Nanobody substitutions at a helix-and-loop surface of a Streptomyces subtilisin inhibitor domain

A surface that mixes charged and nonpolar groups poses a chemical problem: covering the nonpolar parts is favorable, but any charge buried along with them needs a partner to replace its water. The site studied here, on a subtilisin inhibitor domain-containing protein from Streptomyces, placed acidic and basic helix residues beside loops bearing prolines, leucines and a tryptophan. Nothing was measured in the laboratory; all structures and outcomes were computed.

Target sequence: MLRLAAFAVTSALAAAAAGPLPPLSRLGELLETPDRLTIAMSATGNPRLDREYRLECDPVGGDHPWKVESCARLDQLTKERKDPFAPVSDRQACSLQHGGPATARITGTWDGRKVDATFRRTNGCEINRWDELEPLLPPGRS

Starting nanobody sequence: QVQLVESGGGLVQAGGSLRLSCAASGSISNFYSMGWYRQAPGKQRELVAAIISSGTIIYADSVKGRFTLSRDNAKNTVYLQMNSLKPEDTAVYYCNVKDDDEYWGQGTQVTVSS

Residues were numbered sequentially along each chain, without an antibody scheme. Initially, the binder's CDR1 lay against target Trp66, Glu69 and nearby prolines, CDR2 stretched from Ala72 to Glu134, and CDR3 reached Arg48, Trp66 and Glu69. Framework residues Tyr37 and Leu47 rested on target Val68. Each variant was compared with the best design so far, the working design.

Checked in silico, I52Y looked like a large loss of affinity. In CDR2, the tyrosine kept isoleucine's contacts with target Glu134 and Pro135 and added Glu69, but binder Tyr37 lost its packing on target Val68, and binder Ser53 left target Pro139. The longer side chain may have displaced its neighbors.

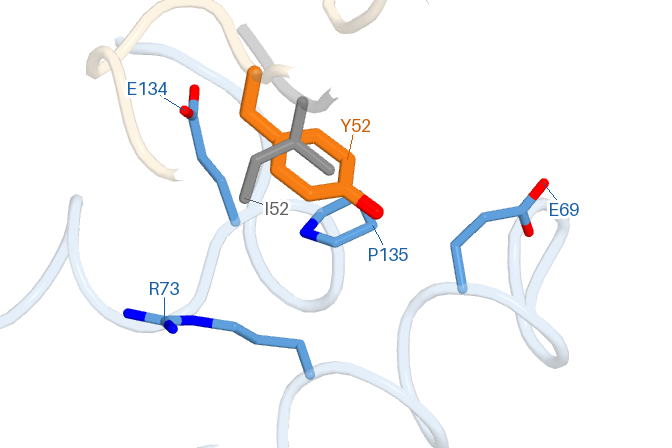
I52Y is shown with target Glu69, Arg73, Glu134 and Pro135, the old side chain in gray, the new in orange and the target in blue. Each close-up shows one of several predicted models, with close polar atoms joined by dashes; some don't hold up in repeat predictions, and the text doesn't count them.

Bearing I58V, the binder was predicted to bind more strongly, and this became the working design. Valine covered target Ala72 and Arg73 as isoleucine had, while binder Ile52 gained contact with target Glu69. Removing one carbon perhaps let CDR2 settle closer to the helix.

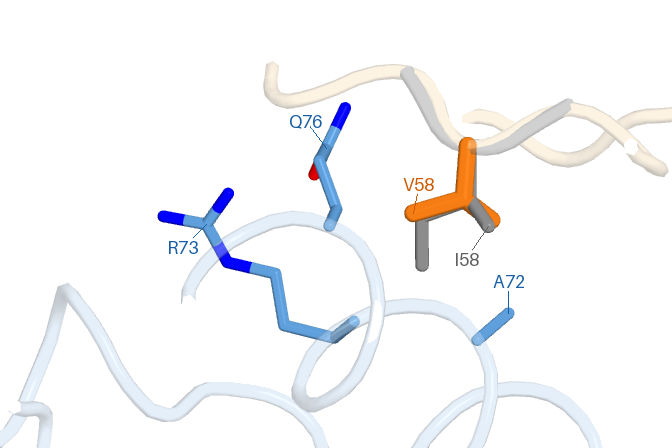
I58V is shown with target Ala72, Arg73 and Gln76, the old binder laid onto the new pose.

For the modelled complex, Y32M+S53M+G55F+K98Y was strongly affinity-reducing, and no reliable arrangement emerged. It removed the binder's Tyr32 ring from target Trp66 and Pro139, the Ser53 hydroxyl from target Glu134, and the Lys98 charge from target Glu69. No single loss could be blamed.

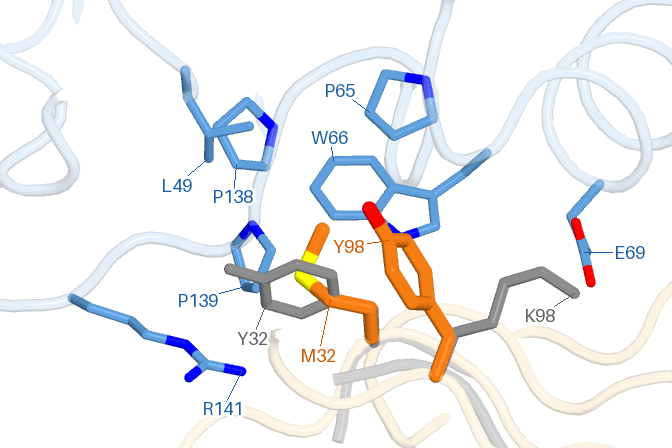
Y32M and K98Y are laid onto the earlier pose, near target Trp66, Glu69 and Pro139.

The S54T variant was expected to bind on par with the working design and was not retained. This CDR2 position exchanged a backbone hydrogen bond to target Glu134 for packing against Asp131 and Glu134, apparently an even trade.

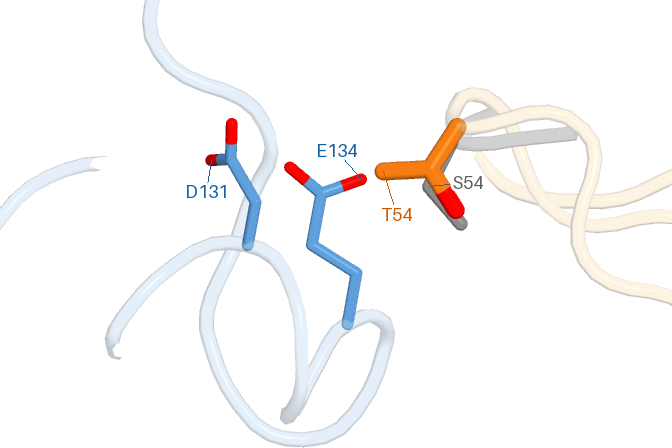
S54T is shown with target Asp131 and Glu134.

In predicted binding, F31Y+K98R was severely impaired, and the binder could not be placed with confidence. Its Phe31, in CDR1, had made no consistent contact, whereas its Lys98, in CDR3, had lain against target Trp66 and paired with Glu69. Suspicion therefore fell on the arginine, although it preserved the charge.

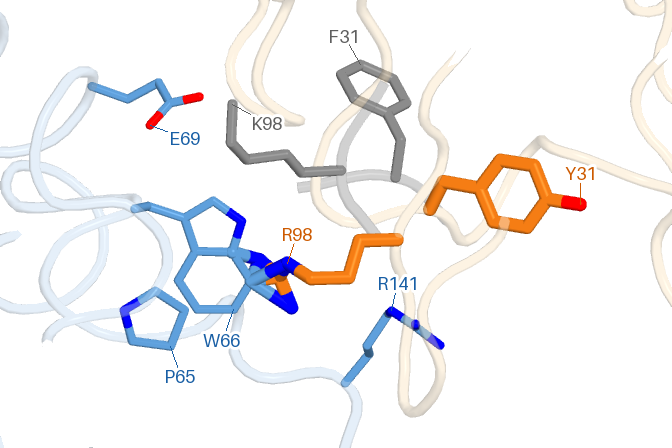
F31Y+K98R is shown with target Pro65, Trp66, Glu69 and Arg141.

Assessed computationally, S54T+K98S appeared to be a major setback, leaving the complex undefined. Since S54T alone had been neutral, the likely cause was serine at binder position 98, uncharged and too short to replace lysine against target Trp66 and Glu69.

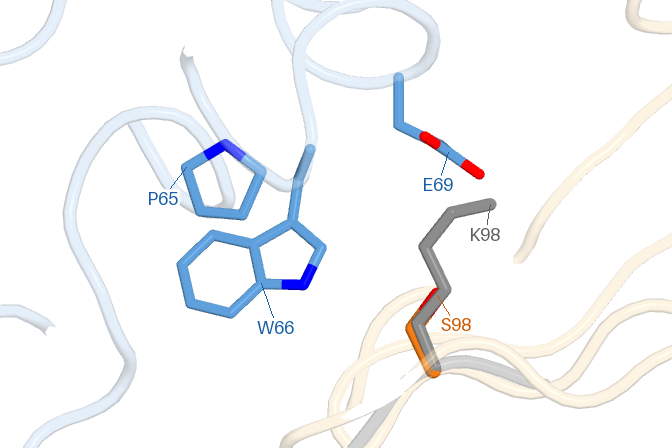
K98S is laid onto the earlier pose, near target Pro65, Trp66 and Glu69.

With N30S+G55L+I57F+D101P, the binder was predicted to bind far less strongly. Its faint contacts from position 30 to target Arg141 and from 101 to Arg48 disappeared. Binder Leu55 found no partner, and Phe57 retained the backbone hydrogen bond to target Gln76. Binder Ser54 lost its bond to target Glu134, possibly because replacing the adjacent flexible glycine reshaped CDR2.

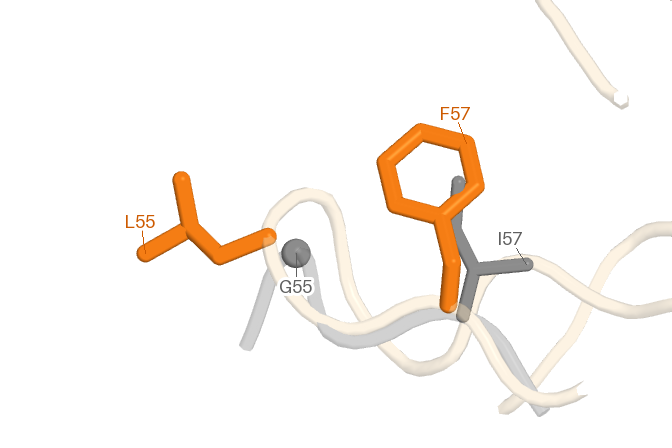
I57F and G55L are shown, with no target residue close enough to be drawn.

In the modelled complex, I52F was affinity-neutral and was set aside. The ring added target Arg73 to the existing Glu69, Glu134 and Pro135 contacts, while binder Ser54 gained a hydrogen bond to target Glu134 and binder Asn30 packed against target Arg141. An aromatic ring thus fitted here, suggesting that tyrosine's hydroxyl had been the difficulty, although that variant had preceded I58V.

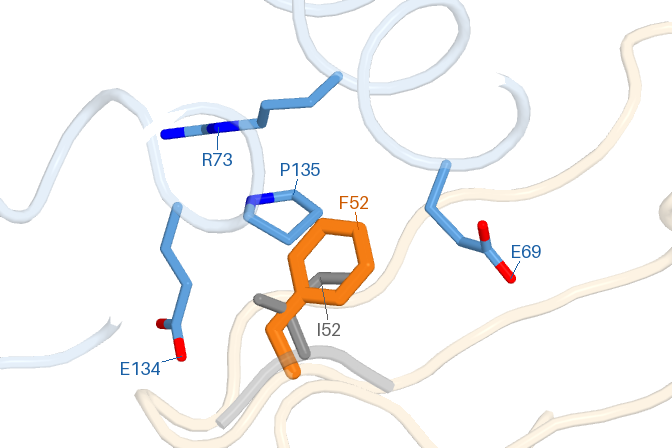
I52F is shown with target Glu69, Arg73, Glu134 and Pro135.

The S33T+V58N variant was expected to bind much more weakly than the working design. Binder position 33 moved from grazing target Glu69 to engaging Trp66 and Pro135, and the whole binder shifted, its Phe31 replacing Tyr32 against target Trp66. Binder Asn58 still met target Ala72 and Arg73, though a polar amide probably suited their carbon surfaces less than valine did.

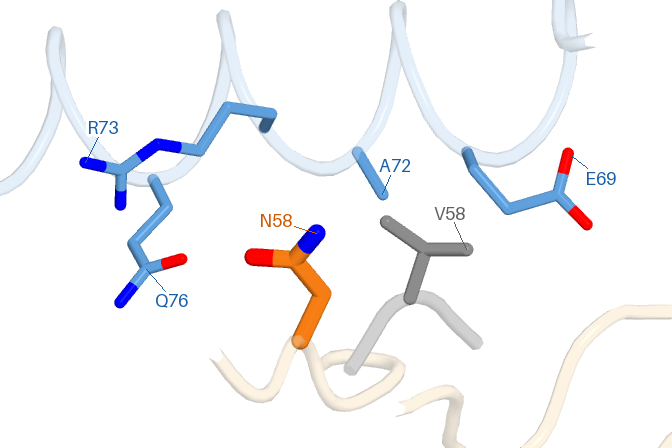
V58N is shown with target Glu69, Ala72, Arg73 and Gln76.

Computed binding of F31N+Y32F+S33N+S53V was greatly impaired, with no dependable structure. Three consecutive CDR1 residues changed, and valine at binder position 53 could not reproduce serine's hydrogen bond to target Glu134. Their effects could not be separated.

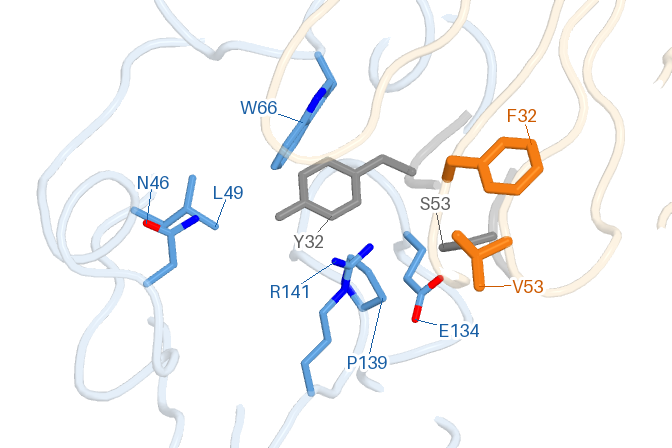
Y32F and S53V are laid onto the earlier pose, near target Trp66, Glu134 and Pro139.

Tested in silico, K98R alone looked like a steep decline, and the binder's placement became uncertain. This substitution was therefore enough to account for the F31Y+K98R result. In these surroundings, the broad guanidinium group presumably could not fit as lysine did against target Trp66 and Glu69.

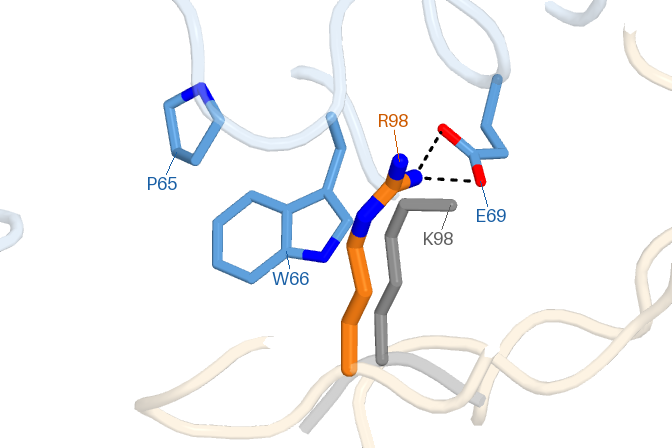
K98R is shown with target Pro65, Trp66 and Glu69.

Carrying S53R+D99Q, the binder was predicted to bind with unchanged strength, and the working design stood. Binder Arg53 stayed against target Pro139 but gave up serine's hydrogen bond to Glu134, while position 99 still only brushed target Trp66. That hydrogen bond seemed dispensable, at least in this pairing.

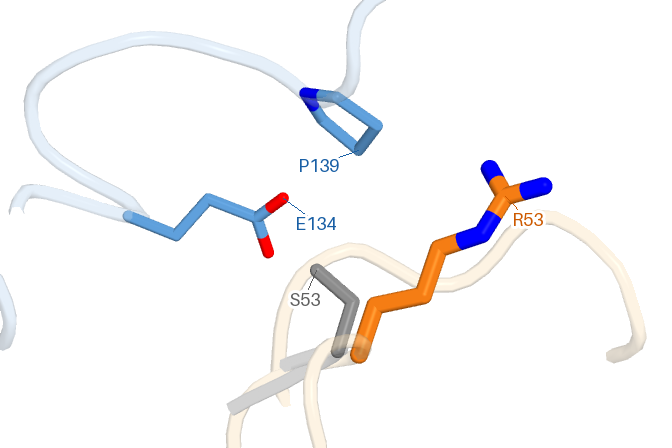
S53R is shown with target Glu134 and Pro139.

For the modelled complex, I52F+T56I+K98R+D100L was affinity-enhancing, and it became the working design. In CDR3, Leu100 replaced aspartate's hydrogen bonds to target Asn46 and Arg48 with packing against Arg48, Leu49, Pro65 and Trp66. Binder Arg98 lacked the salt bridge to target Glu69 and instead bonded to the Pro65 backbone. Binder Phe52 and Ile56 kept their predecessors' contacts, and Ser53 and Ser54 gained hydrogen bonds to target Glu134. Because I52F alone had been neutral and K98R harmful, leucine's nonpolar packing was a plausible source of the gain, but it was not isolated.

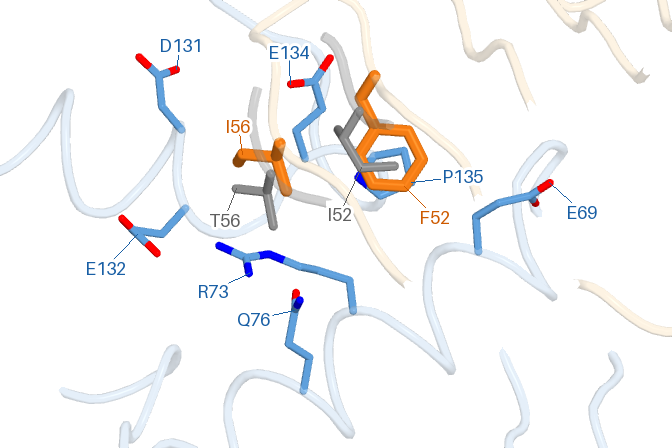
I52F and T56I are shown with target Glu69, Arg73, Glu134 and Pro135.

The F31W+I56Y+I57T+V58Q variant was expected to bind far more weakly than the working design. Binder Phe31 had by now settled among target Leu49, Trp66, Pro135, Pro138 and Pro139, and tryptophan reached further, to Met41 and His64. However, the binder shifted: position 58 left target Ala72 and Arg73, position 57 lost Gln76, and the framework came away from Val68. The wider CDR1 contact apparently did not compensate.

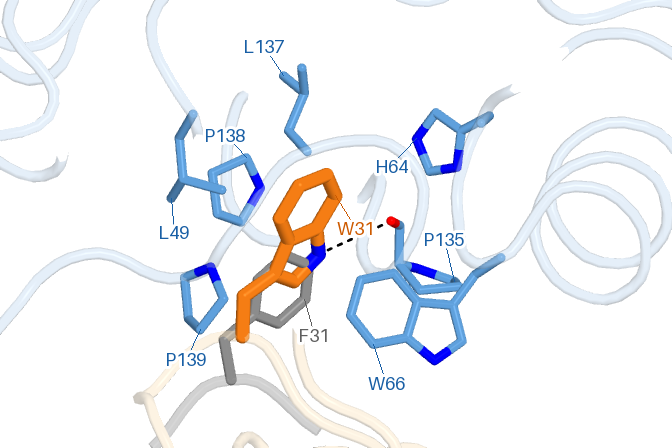
F31W is shown with target Leu49, His64, Trp66, Pro135 and Pro139.

In predicted binding, F31Y+R98K was improved, and both substitutions entered the working design. Binder Tyr31 kept phenylalanine's packing, added target Leu137 and hydrogen-bonded to the Pro135 backbone. Binder Lys98 restored the salt bridge to target Glu69. Each supplied a polar partner beside nonpolar packing, and either or both could have been responsible.

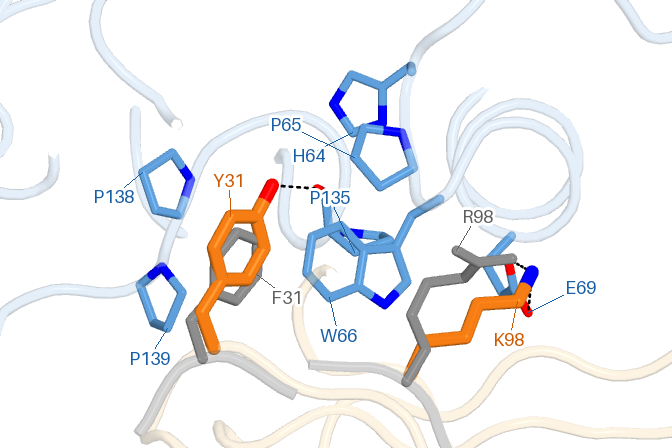
F31Y+R98K is shown with target Trp66, Glu69, Pro135 and Pro138.

Examined computationally, Y31F+L100E looked like a loss of affinity. Binder Phe31 held none of tyrosine's contacts, Glu100 only skimmed target Asn46 and Arg48, and binder Asp101 lost its salt bridge to target Arg48. Phenylalanine had packed well alongside Leu100, which suggested that the two binder positions supported each other around target Leu49 and Trp66.

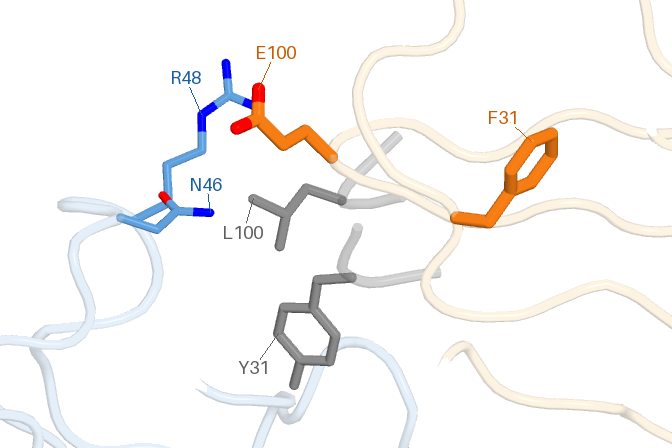
Y31F+L100E is shown with target Asn46 and Arg48, the old binder laid onto the new pose.

Bearing S33Y, the binder was predicted to bind less strongly. Its Ser33 had been hydrogen-bonded to target Trp66, whereas tyrosine engaged Glu69. Binder Tyr32 moved onto target Trp66, Pro138 and Pro139, while binder Tyr31 lost Leu49, Trp66 and its bond to Pro135. The added bulk apparently pushed CDR1 into a less favorable arrangement.

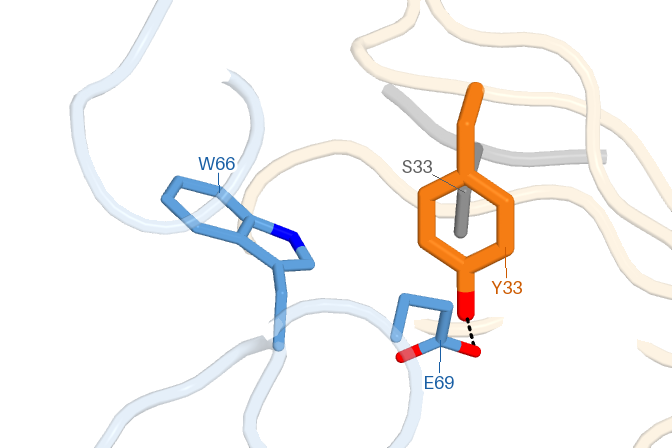
S33Y is shown with target Trp66 and Glu69.

For the modelled complex, Y32W+F52W+I56Y+D101Q was sharply affinity-reducing, and no credible placement remained. It enlarged three binder side chains, including the one against target Glu69, Glu134 and Pro135, and removed the charge paired with target Arg48. Crowding was possible, but there were no contacts from which to judge.

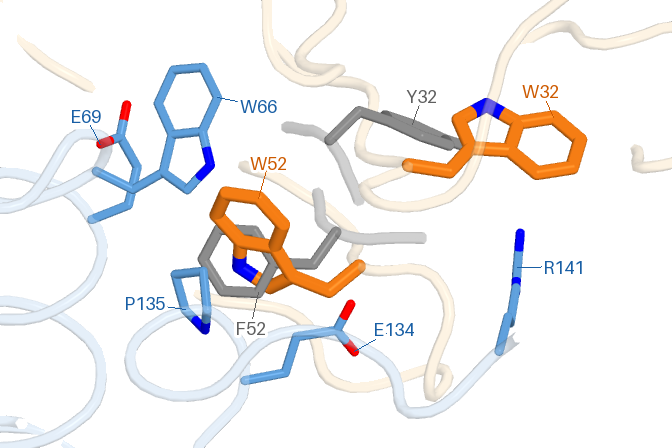
Y32W and F52W are shown with target Trp66, Glu69, Glu134 and Pro135.

The best design overall carried F31Y+I52F+T56I+I58V+D100L, with lysine restored at position 98. It was predicted to bind far better than the starting nanobody, through a confidently modelled interface.

Final sequence: QVQLVESGGGLVQAGGSLRLSCAASGSISNYYSMGWYRQAPGKQRELVAAIFSSGIIVYADSVKGRFTLSRDNAKNTVYLQMNSLKPEDTAVYYCNVKDLDEYWGQGTQVTVSS

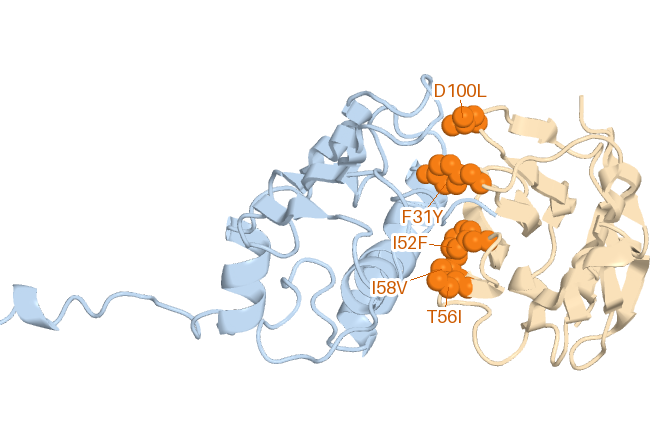
The final complex is shown with the target in pale blue, the binder in pale orange and the side chains that differ from the start as orange spheres.

The predictions favored a binder that covered the target's nonpolar patch around Leu49, Trp66 and the prolines, using tyrosine at binder position 31 and leucine at 100, with a small serine at 33. Beside this patch, they favored lysine at 98 to pair with target Glu69. Along the helix, valine at binder position 58 suited target Ala72 and Arg73, isoleucine was accommodated at 56, and framework Tyr37 and Leu47 covered target Val68. Phenylalanine at binder position 52 lay against target Glu134 and Pro135, next to hydrogen-bonding serines at 53 and 54, while binder Asp61 and Asp101 paired with target Lys79 and Arg48.

The clearest things to avoid were tyrosine at binder positions 33 or 52 and replacement of Lys98, where arginine was tolerated only amid other changes. Polar residues at 58 and glutamate at 100 were also disfavored, though only in combinations. Additional contacts were not enough to raise predicted affinity when they came with the loss of existing anchors.